The target is a cellulose binding domain-containing protein from Micromonospora, and the binder is a nanobody; residues are numbered sequentially along each chain.

Target sequence: MNVLAPGGHRGLGVLGPPRRSPSPPASTCALRFSKDTDWGNGYVATVEIVNTGASALDGWTLTWTWPTGWQQVSSGWSANWSQVGTEVRVTSTPDNRRLAAGGGSTSAGFVGTYSGPNVLPGAFRLNGTVCTTR

Starting nanobody: QVQLVESGGGLVQAGGSLRLSCAASGFTGPIYLMAWYRQAPGKEREWVAAIIIPADIIKYADSVKGRFTISRDNAKNTVYLQMNSLKPEDTAVYYCYVKSSRAYWGQGTQVTVSA

Modelled complex:
């Protein structure tokens, strides 16, 4: 097993200066999470996924972590939906896998259930990259 | 162009029945949710009943369970609300609500239940 001690063993800053300023914003996606009808222990919601990056996507995976252990995706549509523990995974279908650069978008929906406070996720990731929320 | 056409409202005595209809047309994508909301004078709009189409689930507000039945006709994109055992507190403007890529509201139909 290789044990690396980065950052401390070579001359700091000699050949690797600090990141150049300015850095462009890292956001290449936006996500809208919209709750709709709620009947007391469940609800309908939609997610709108927007590719705000410069490159088109062909295949996407949206993920988030529920803040609580009682929040569940009960069923979903317009994507492949799964949940393990608090981790939700939403993957593209052949019909919606292509998202054009600069604003290409798609939507998917689900029925959620809960037995305690129904708290919004703190972050959404598209292909591993944190999205802005809107 | 999307259109929601509501009908079936009116005046009825307590204990009576009414059937509301909402014909939805002009949608180019799938419809996910068909629902009824109502708004009584001086109150906020409240949800009454819904069909969640992809999940094949029907839900009702507690205040109407056992008295109201929501249904739909897939061939006509029409949603219905059968309202039985009506009470004066059911008096409101009833709104059709359809969710596809966006939410759409009907103009409302008045239901008045006299004592």
């Amino acid at each position: 097993m290789n044990v690396l001690a980065p950052g401390g063993h070579r001359g700091l800053g000699v050949l690797g200066p600090p990141r150049r300023s300015p850095s462009p914003p890292a956001s290449t996606c936006a996500l809208r999470f919209s709750k709709d009808t709620d009947w007391g222990n469940g609800y309908v919601a939609t997610v709108e996924i927007v590719n705000t990056g410069a490159s088109a996507l062909d295949g996407w995976t949206l993920t988030w972590t529920w803040p609580t252990g009682w929040q569940q995706v009960s069923s979903g549509w317009s994507a492949n939906w799964s949940q393990v523990g608090t981790e939700v995974r939403v993957t593209s279908t052949p019909d919606n896998r292509r998202l054009a650069a600069g604003g290409g978008s798609t939507s998917a929906g689900f029925v959620g259930t809960y037995s305690g406070p129904n708290v919004l996720p703190g972050a959404f990731r598209l292909n591993g990259t944190v999205c802005t929320t809107r | 162009q999307v259109q929601l056409v509501e009908s079936g409202g009116g005046l009825v005595q307590a204990g009576g029945s009414l059937r509301l209809s909402c014909a939805a047309s002009g949608f180019t994508g799938p419809i996910y949710l068909m629902a009824w909301y109502r708004q009584a004078p001086g109150k906020e709009r409240e949800w009454v009943a819904a069909i969640i189409i992809p999940a094949d689930i029907i839900k009702y507000a507690d205040s109407v369970k056992g008295r109201f039945t929501i249904s739909r006709d897939n061939a006509k994109n029409t949603v219905y609300l059968q309202m039985n055992s009506l009470k004066p507190e059911d008096t409101a403007v009833y709104y059709c609500y359809v969710k596809s890529s966006r939410a759409y509201w009907g103009q409302g139909t008045q239901v008045t239940v006299s004592a």

Nothing here has been measured in a laboratory: the structures are computed, and each effect is called from a structure prediction model's own rating of the interface.

My guess is that Y32A weakens binding, and by a wide margin. Tyr32 sits in the first CDR loop of the nanobody, where its ring lies against Trp77 of the target. In the mutant, Ala32 still touches Trp77, but with a single methyl group in place of an aromatic ring. The likely reason for the predicted loss is that so small a side chain covers much less of the tryptophan. The swap is dropped, and the starting design remains the working design.

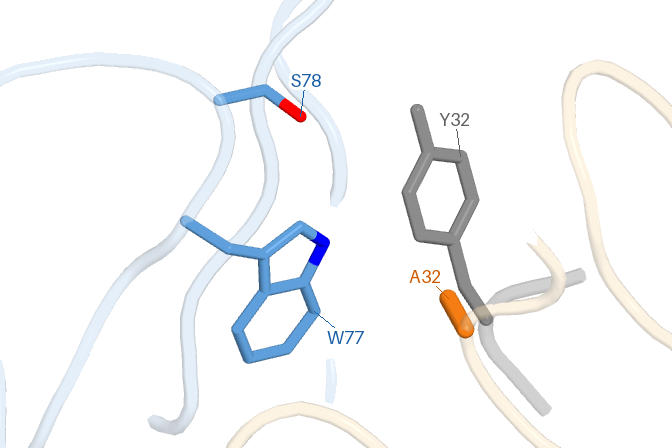
Close-up of the Y32A swap, with the old side chain in gray, the new one in orange and the target's Trp77 and Ser78 in blue. Throughout, dashed lines are the polar contacts of just the one model drawn; the text counts only contacts that most of the models share.

The L33T, I52R, K59I mutant, modelled in complex with the target, is seemingly a much weaker binder than the working design. Leu33, in the first CDR loop, only grazes the target's Asp36 and Thr37 beforehand. The other two positions belong to the second CDR loop: Ile52 lies against Trp39, Val44 and Trp77, and Lys59 against Trp39. In the mutant none of the three new side chains is placed with any certainty. A charged arginine probably suits the greasy surroundings of position 52 poorly, but the three swaps come together and the loss cannot be assigned to one of them. The working design is unchanged.

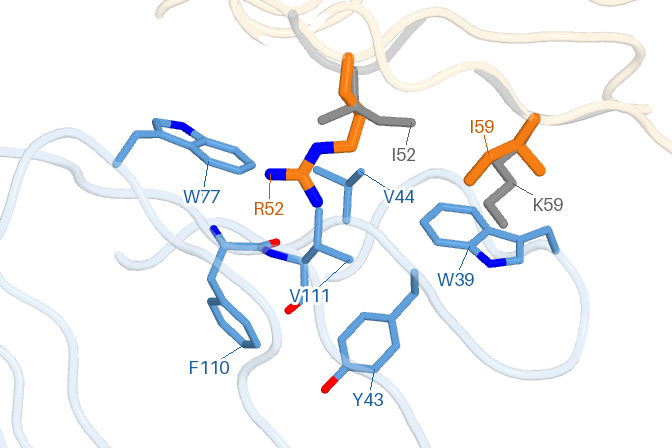
Close-up of the I52R and K59I swaps, with the variant laid onto the earlier design's pose and the target's Trp39, Tyr43, Val44, Trp77, Phe110 and Val111 drawn.

The predicted affinity of the K59M mutant, set against the working design, comes out far behind. This swap tests position 59 alone. Lys59 rests along the target's Trp39, whereas the model gives Met59 no dependable position. Methionine is also long and flexible, so the missing positive charge is the more likely culprit, although no charged partner for Lys59 appears among the contacts. Lysine stays at this position.

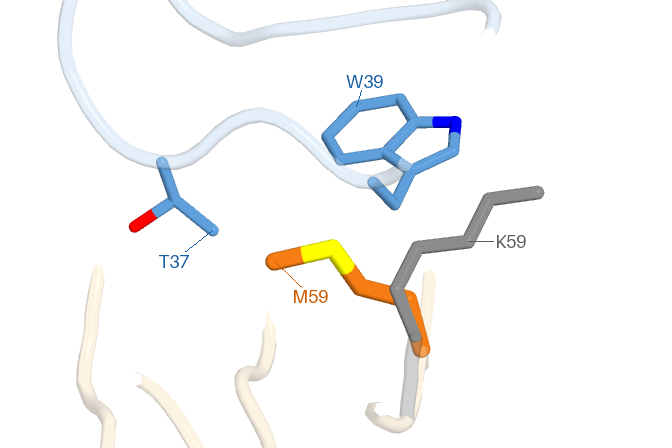
Close-up of the K59M swap, with the variant laid onto the earlier design's pose and the target's Thr37 and Trp39 drawn.

Regarding the target, the I57M mutant is predicted to be a better binder than the working design. Residue 57 lies in the second CDR loop, and as isoleucine it makes only a marginal contact with the target's Val111. Met57 settles against both Val111 and Trp39. The gain plausibly comes from a longer, still hydrophobic side chain covering more of a hydrophobic patch. The swap is kept, and the working design now carries Met57.

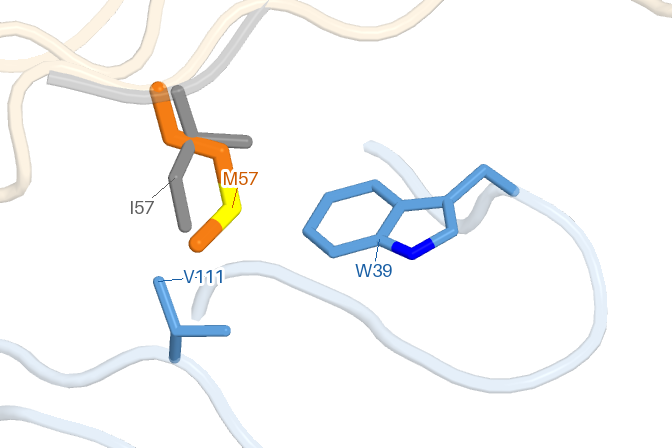
Close-up of the I57M swap, with the target's Trp39 and Val111 drawn.

Upon K59N, the complex with the target is predicted to form far less readily. Lys59 lies against Trp39 in the working design, and Asn59 still does so in the mutant, so the listed contacts do not explain the size of the loss. What asparagine shares with the isoleucine and methionine tried here earlier is the lack of a positive charge, which may be what matters. The swap is not carried forward.

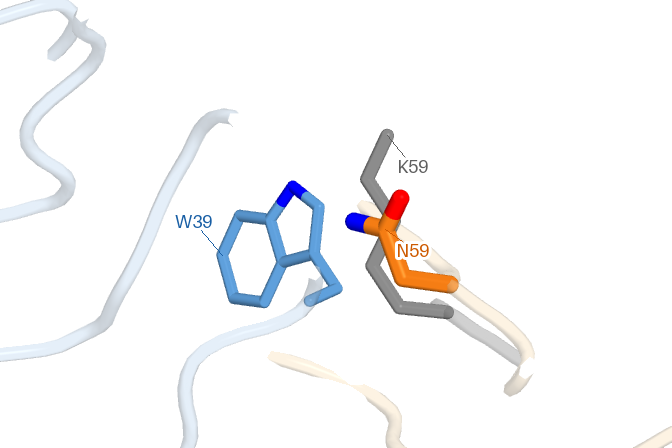
Close-up of the K59N swap, with the target's Trp39 drawn.

With L33G, the predicted hold of the binder on the target loosens greatly. In the current working design Leu33 packs against Asp36 of the target. Glycine has no side chain to offer in its place, and the model no longer settles on a position for residue 33. The simplest inference is that the bulk of leucine is needed here. Leu33 is retained.

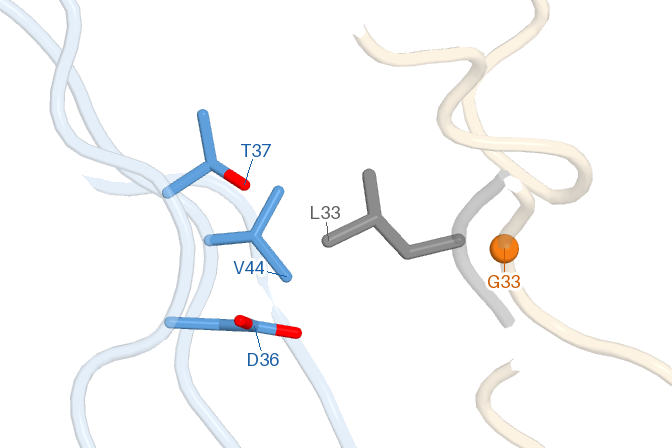
Close-up of the L33G swap, with the target's Asp36, Thr37 and Val44 drawn.

My guess is that I52L weakens binding, again by a large amount. Ile52 touches three target residues, Trp39, Val44 and Trp77, and so sits at the heart of the second CDR loop's contact. Leucine is just as hydrophobic and has the same number of atoms, yet the model cannot place it reliably. The difference between them is where the side chain branches, which suggests that shape matters at this position as well as greasiness. The working design keeps Ile52.

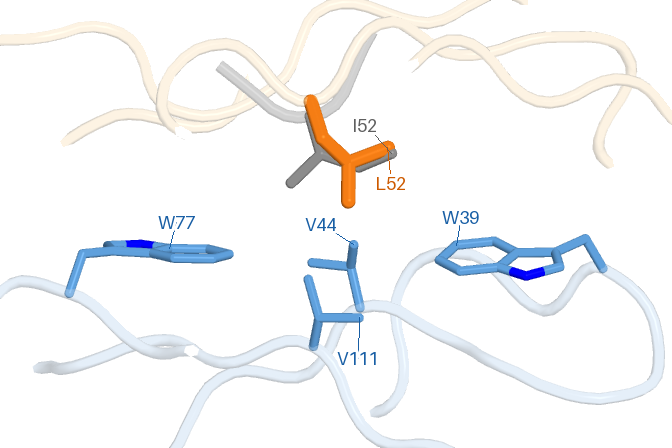
Close-up of the I52L swap, with the target's Trp39, Val44, Trp77 and Val111 drawn.

The Y32K, L33I, P54N mutant, modelled in complex with the target, is seemingly a much weaker binder than the working design. Beforehand, Tyr32 and Pro54 both lie against Trp77 of the target, and Leu33 lies against Asp36. Afterwards all three residues lack a trustworthy position. Two of the swaps put polar or charged groups where an aromatic ring and a proline had met a tryptophan, which probably hurts, but the separate contributions cannot be told apart. None of the three is kept.

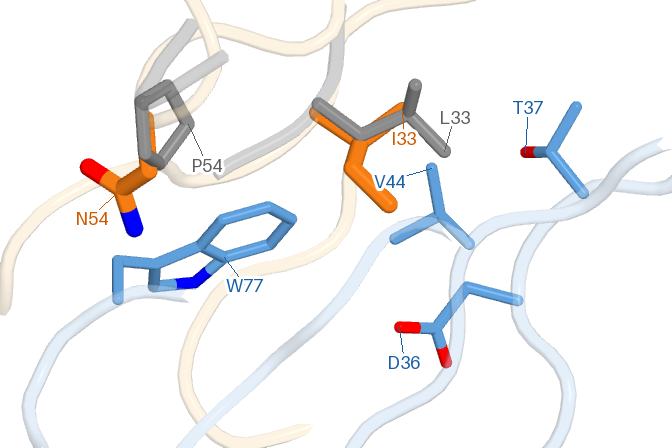
Close-up of the L33I and P54N swaps, with the target's Asp36, Thr37, Val44 and Trp77 drawn.

The predicted affinity of the Y97K mutant, set against the working design, comes out about even. Tyr97, in the third CDR loop, both hydrogen-bonds to and packs against the target's Asp36. Lys97 gives up those contacts and forms a salt bridge with the same aspartate, while the binder's Leu33 loses its own contact there. An attraction between opposite charges seems to make up for what the tyrosine provided. With no predicted advantage, the swap is left out and Tyr97 stays.

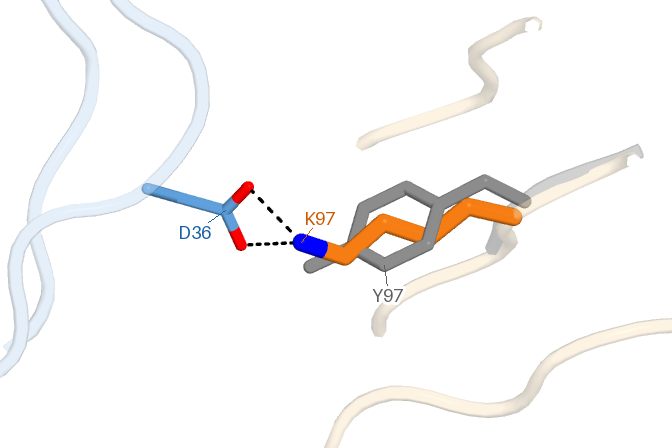
Close-up of the Y97K swap, with the target's Asp36 drawn.

Regarding the target, the P54W mutant is predicted to be a far worse binder than the working design. Pro54 lies against Trp77 from the second CDR loop, and Trp54 does the same. The only listed loss is elsewhere, where the binder's Leu33 no longer packs against Asp36. Tryptophan is much larger than proline, so crowding may shift the binder slightly, but the contacts do not settle the matter. Pro54 is kept.

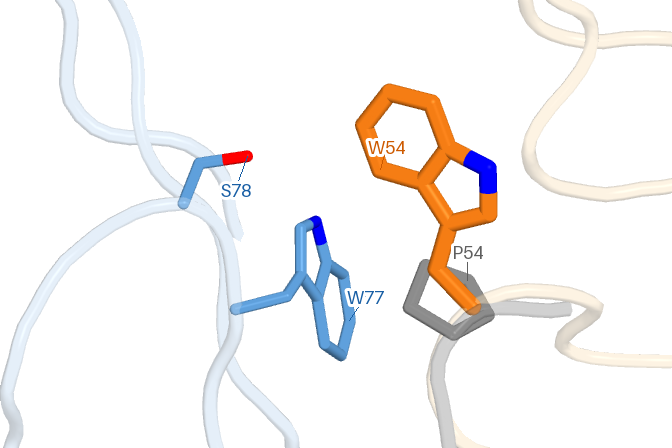
Close-up of the P54W swap, with the target's Trp77 and Ser78 drawn.

Upon I52L, A55K and M57L together, the complex with the target is predicted to form far less readily. All three positions are in the second CDR loop. Ile52 contacts Trp39, Val44 and Trp77; Ala55 merely brushes Ser75, Trp77 and Val111; Met57 packs against Trp39 and Val111. The mutant has no reliable placement for any of them. I52L alone already carries a large predicted loss, so it may account for much of this one, which leaves A55K and M57L unjudged. The working design stands.

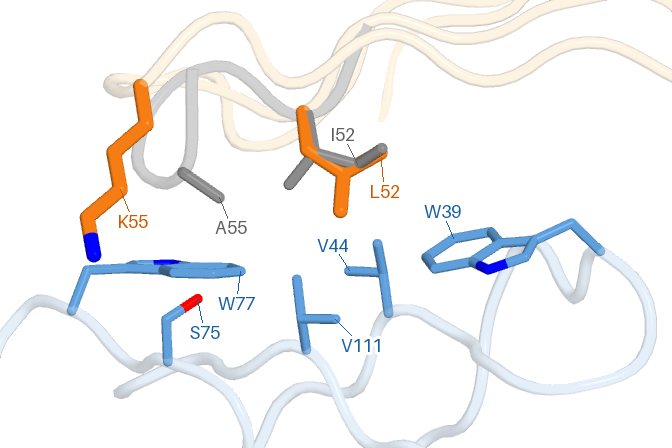
Close-up of the I52L and A55K swaps, with the variant laid onto the earlier design's pose and the target's Trp39, Val44, Ser75, Trp77 and Val111 drawn.

With L33S, the predicted hold of the binder on the target loosens greatly. Leu33 packs against the target's Asp36, while Ser33 scarcely reaches it. Serine is both smaller and more polar than leucine, and its hydroxyl gains no listed hydrogen bond in return. As with glycine, the lost hydrophobic bulk is the probable cause. Leucine remains at position 33.

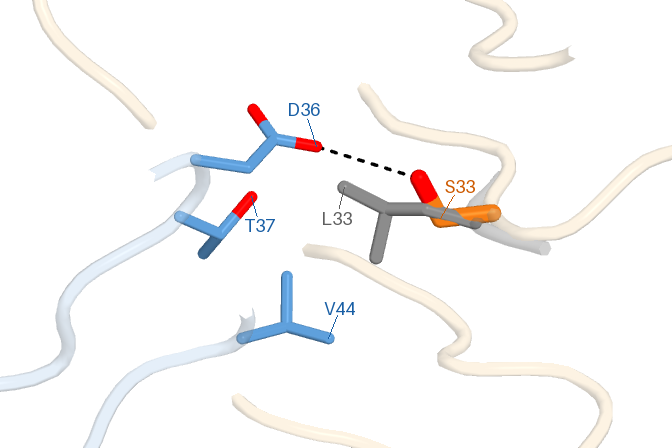
Close-up of the L33S swap, with the target's Asp36, Thr37 and Val44 drawn.

My guess is that the A55V, D56S, M57L combination strengthens binding. Val55 now packs against Trp77, where Ala55 had made only slight contact. Leu57 keeps the contacts of Met57 with Trp39 and Val111, and residue 56 has no steady contact with the target either before or after. Elsewhere, the binder's Leu33 gains a contact with Val44. The added hydrophobic bulk of valine beside a tryptophan is a reasonable explanation, but the swaps arrive together and none can be credited alone. All three enter the working design.

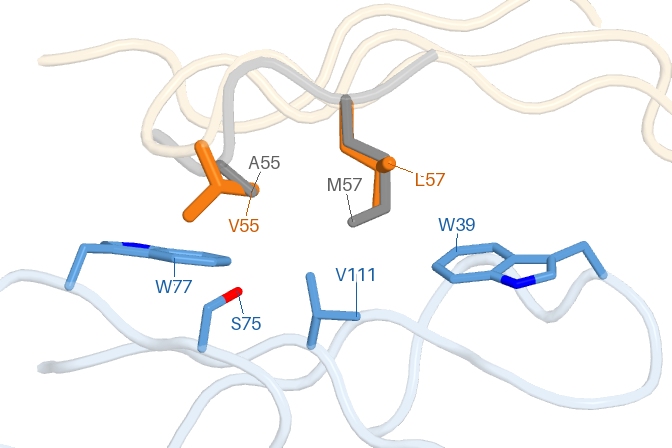
Close-up of the M57L and A55V swaps, with the target's Trp39, Ser75, Trp77 and Val111 drawn.

The K99R mutant, modelled in complex with the target, is seemingly a stronger binder than the working design. Lys99, in the third CDR loop, forms a salt bridge with the target's Asp36. Arg99 keeps that salt bridge, packs against Asp36 and Thr46, and adds a hydrogen bond to Thr46. Arginine has the same charge but a larger head with more hydrogen-bonding groups, which probably lets it serve both residues. Around it, Tyr32 gains a hydrogen bond to Ser78 and Leu33 a contact with Thr37; Tyr37 trades its hydrogen bond to Thr37 for one to the backbone of Asp36, and Leu57 loses Val111. Arg99 is carried forward.

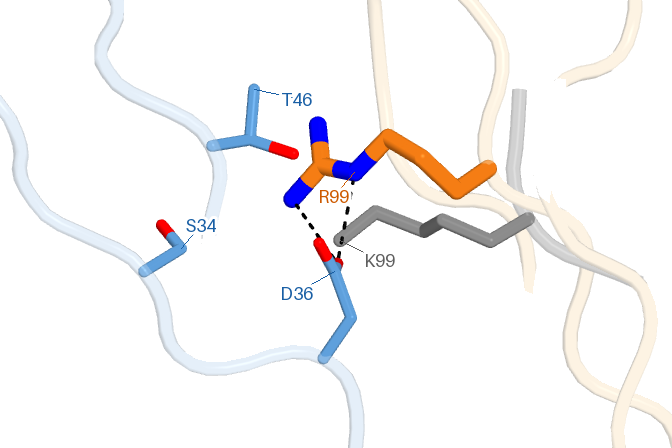
Close-up of the K99R swap, with the target's Ser34, Asp36 and Thr46 drawn.

The predicted affinity of the A35F mutant, set against the working design, comes out about even. Ala35, at the first CDR loop, hardly meets Thr37 of the target, whereas Phe35 packs against Asp36, Thr37 and Val44. Leu57 also regains Val111. Against this, Leu33 loses Thr37, Trp47 loses Asp38, and Tyr97 no longer packs against Asp36. The large ring seems to win its contacts at its neighbors' expense. Ala35 stays.

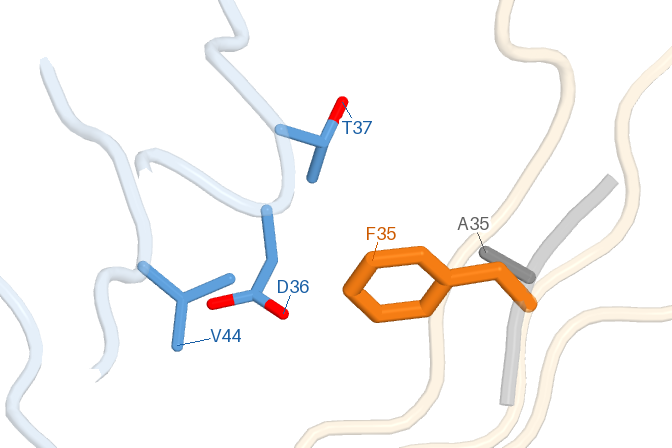
Close-up of the A35F swap, with the target's Asp36, Thr37 and Val44 drawn.

Regarding the target, the Y97Q mutant is predicted to be a far worse binder than the working design. Gln97 retains the hydrogen bond to Asp36 but not the packing that Tyr97 provides. Leu33 also loses Thr37 and Val44, and the binder's Arg102 now packs against the target's Arg32, bringing like charges close. Glutamine has neither the ring of tyrosine nor the charge of lysine, so a hydrogen bond alone is probably too little here. Tyr97 is retained.

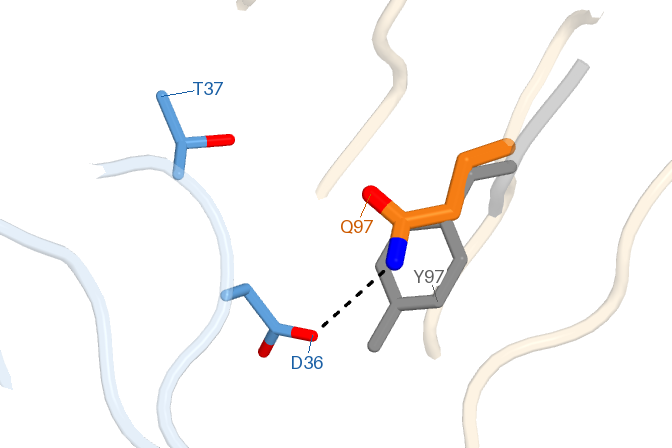
Close-up of the Y97Q swap, with the target's Asp36 and Thr37 drawn.

Upon I52T, the complex with the target is predicted to form far less readily. Ile52 still spans Trp39, Val44 and Trp77, and Thr52 has no dependable place among them. Threonine branches at the same point as isoleucine but is shorter and carries a hydroxyl, so the loss most likely reflects missing hydrophobic bulk. Ile52 stays.

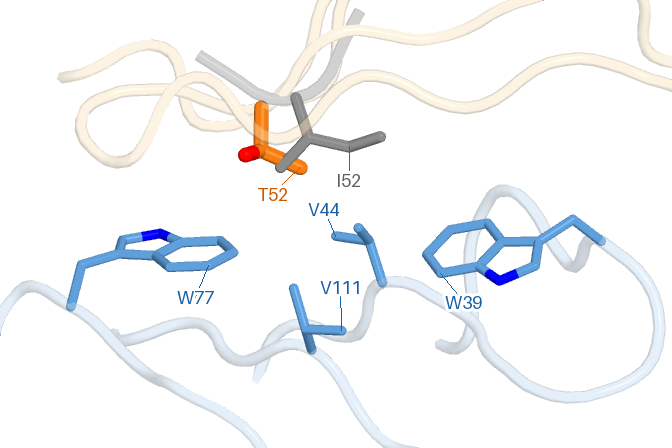
Close-up of the I52T swap, with the target's Trp39, Val44, Trp77 and Val111 drawn.

The best design overall is therefore the working design as it stands after K99R. It differs from the start by A55V, D56S, I57L and K99R, and is predicted to bind far better.

Final nanobody: QVQLVESGGGLVQAGGSLRLSCAASGFTGPIYLMAWYRQAPGKEREWVAAIIIPVSLIKYADSVKGRFTISRDNAKNTVYLQMNSLKPEDTAVYYCYVRSSRAYWGQGTQVTVSA

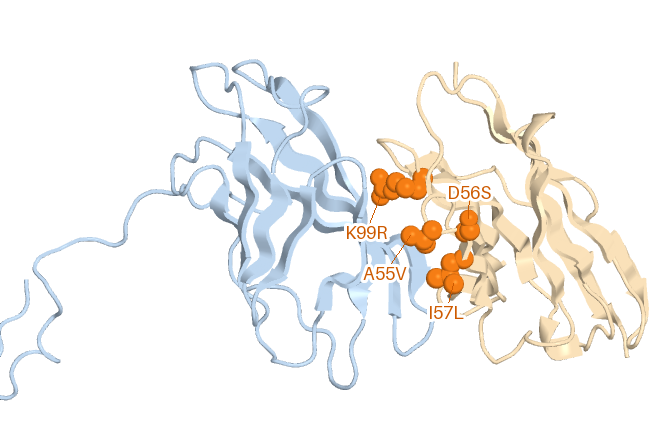
The whole final complex, with the target in pale blue, the binder in pale orange and the side chains that differ from the start shown as orange spheres.

Taken together, the predictions favor a binder that presents a hydrophobic surface to Trp39, Val44 and Trp77 of the target and a positive charge to Asp36. Position 52 carries the center of the first task and calls for isoleucine: leucine and threonine each fail alone, so both shape and greasiness seem to count. Position 33 favors leucine over the small glycine and serine; isoleucine has been tried only in company. Position 32 favors an aromatic tyrosine against Trp77, and position 54 a compact proline rather than a bulky tryptophan. At position 57 a long or branched hydrophobic side chain appears to suit Trp39, with methionine supported on its own and leucine only as part of a combination. Valine at 55 carries the same reservation.

Facing Asp36, position 99 favors arginine over lysine, and position 97 accepts tyrosine or lysine but not glutamine. Lysine at 59 is worth keeping, since every replacement tried is predicted to cost a great deal, even though the contacts do not fully show why. What the predictions advise against is trimming the side chains that meet the tryptophans, placing polar groups among them, or assuming that a larger side chain helps: phenylalanine at 35 adds contacts without any predicted gain.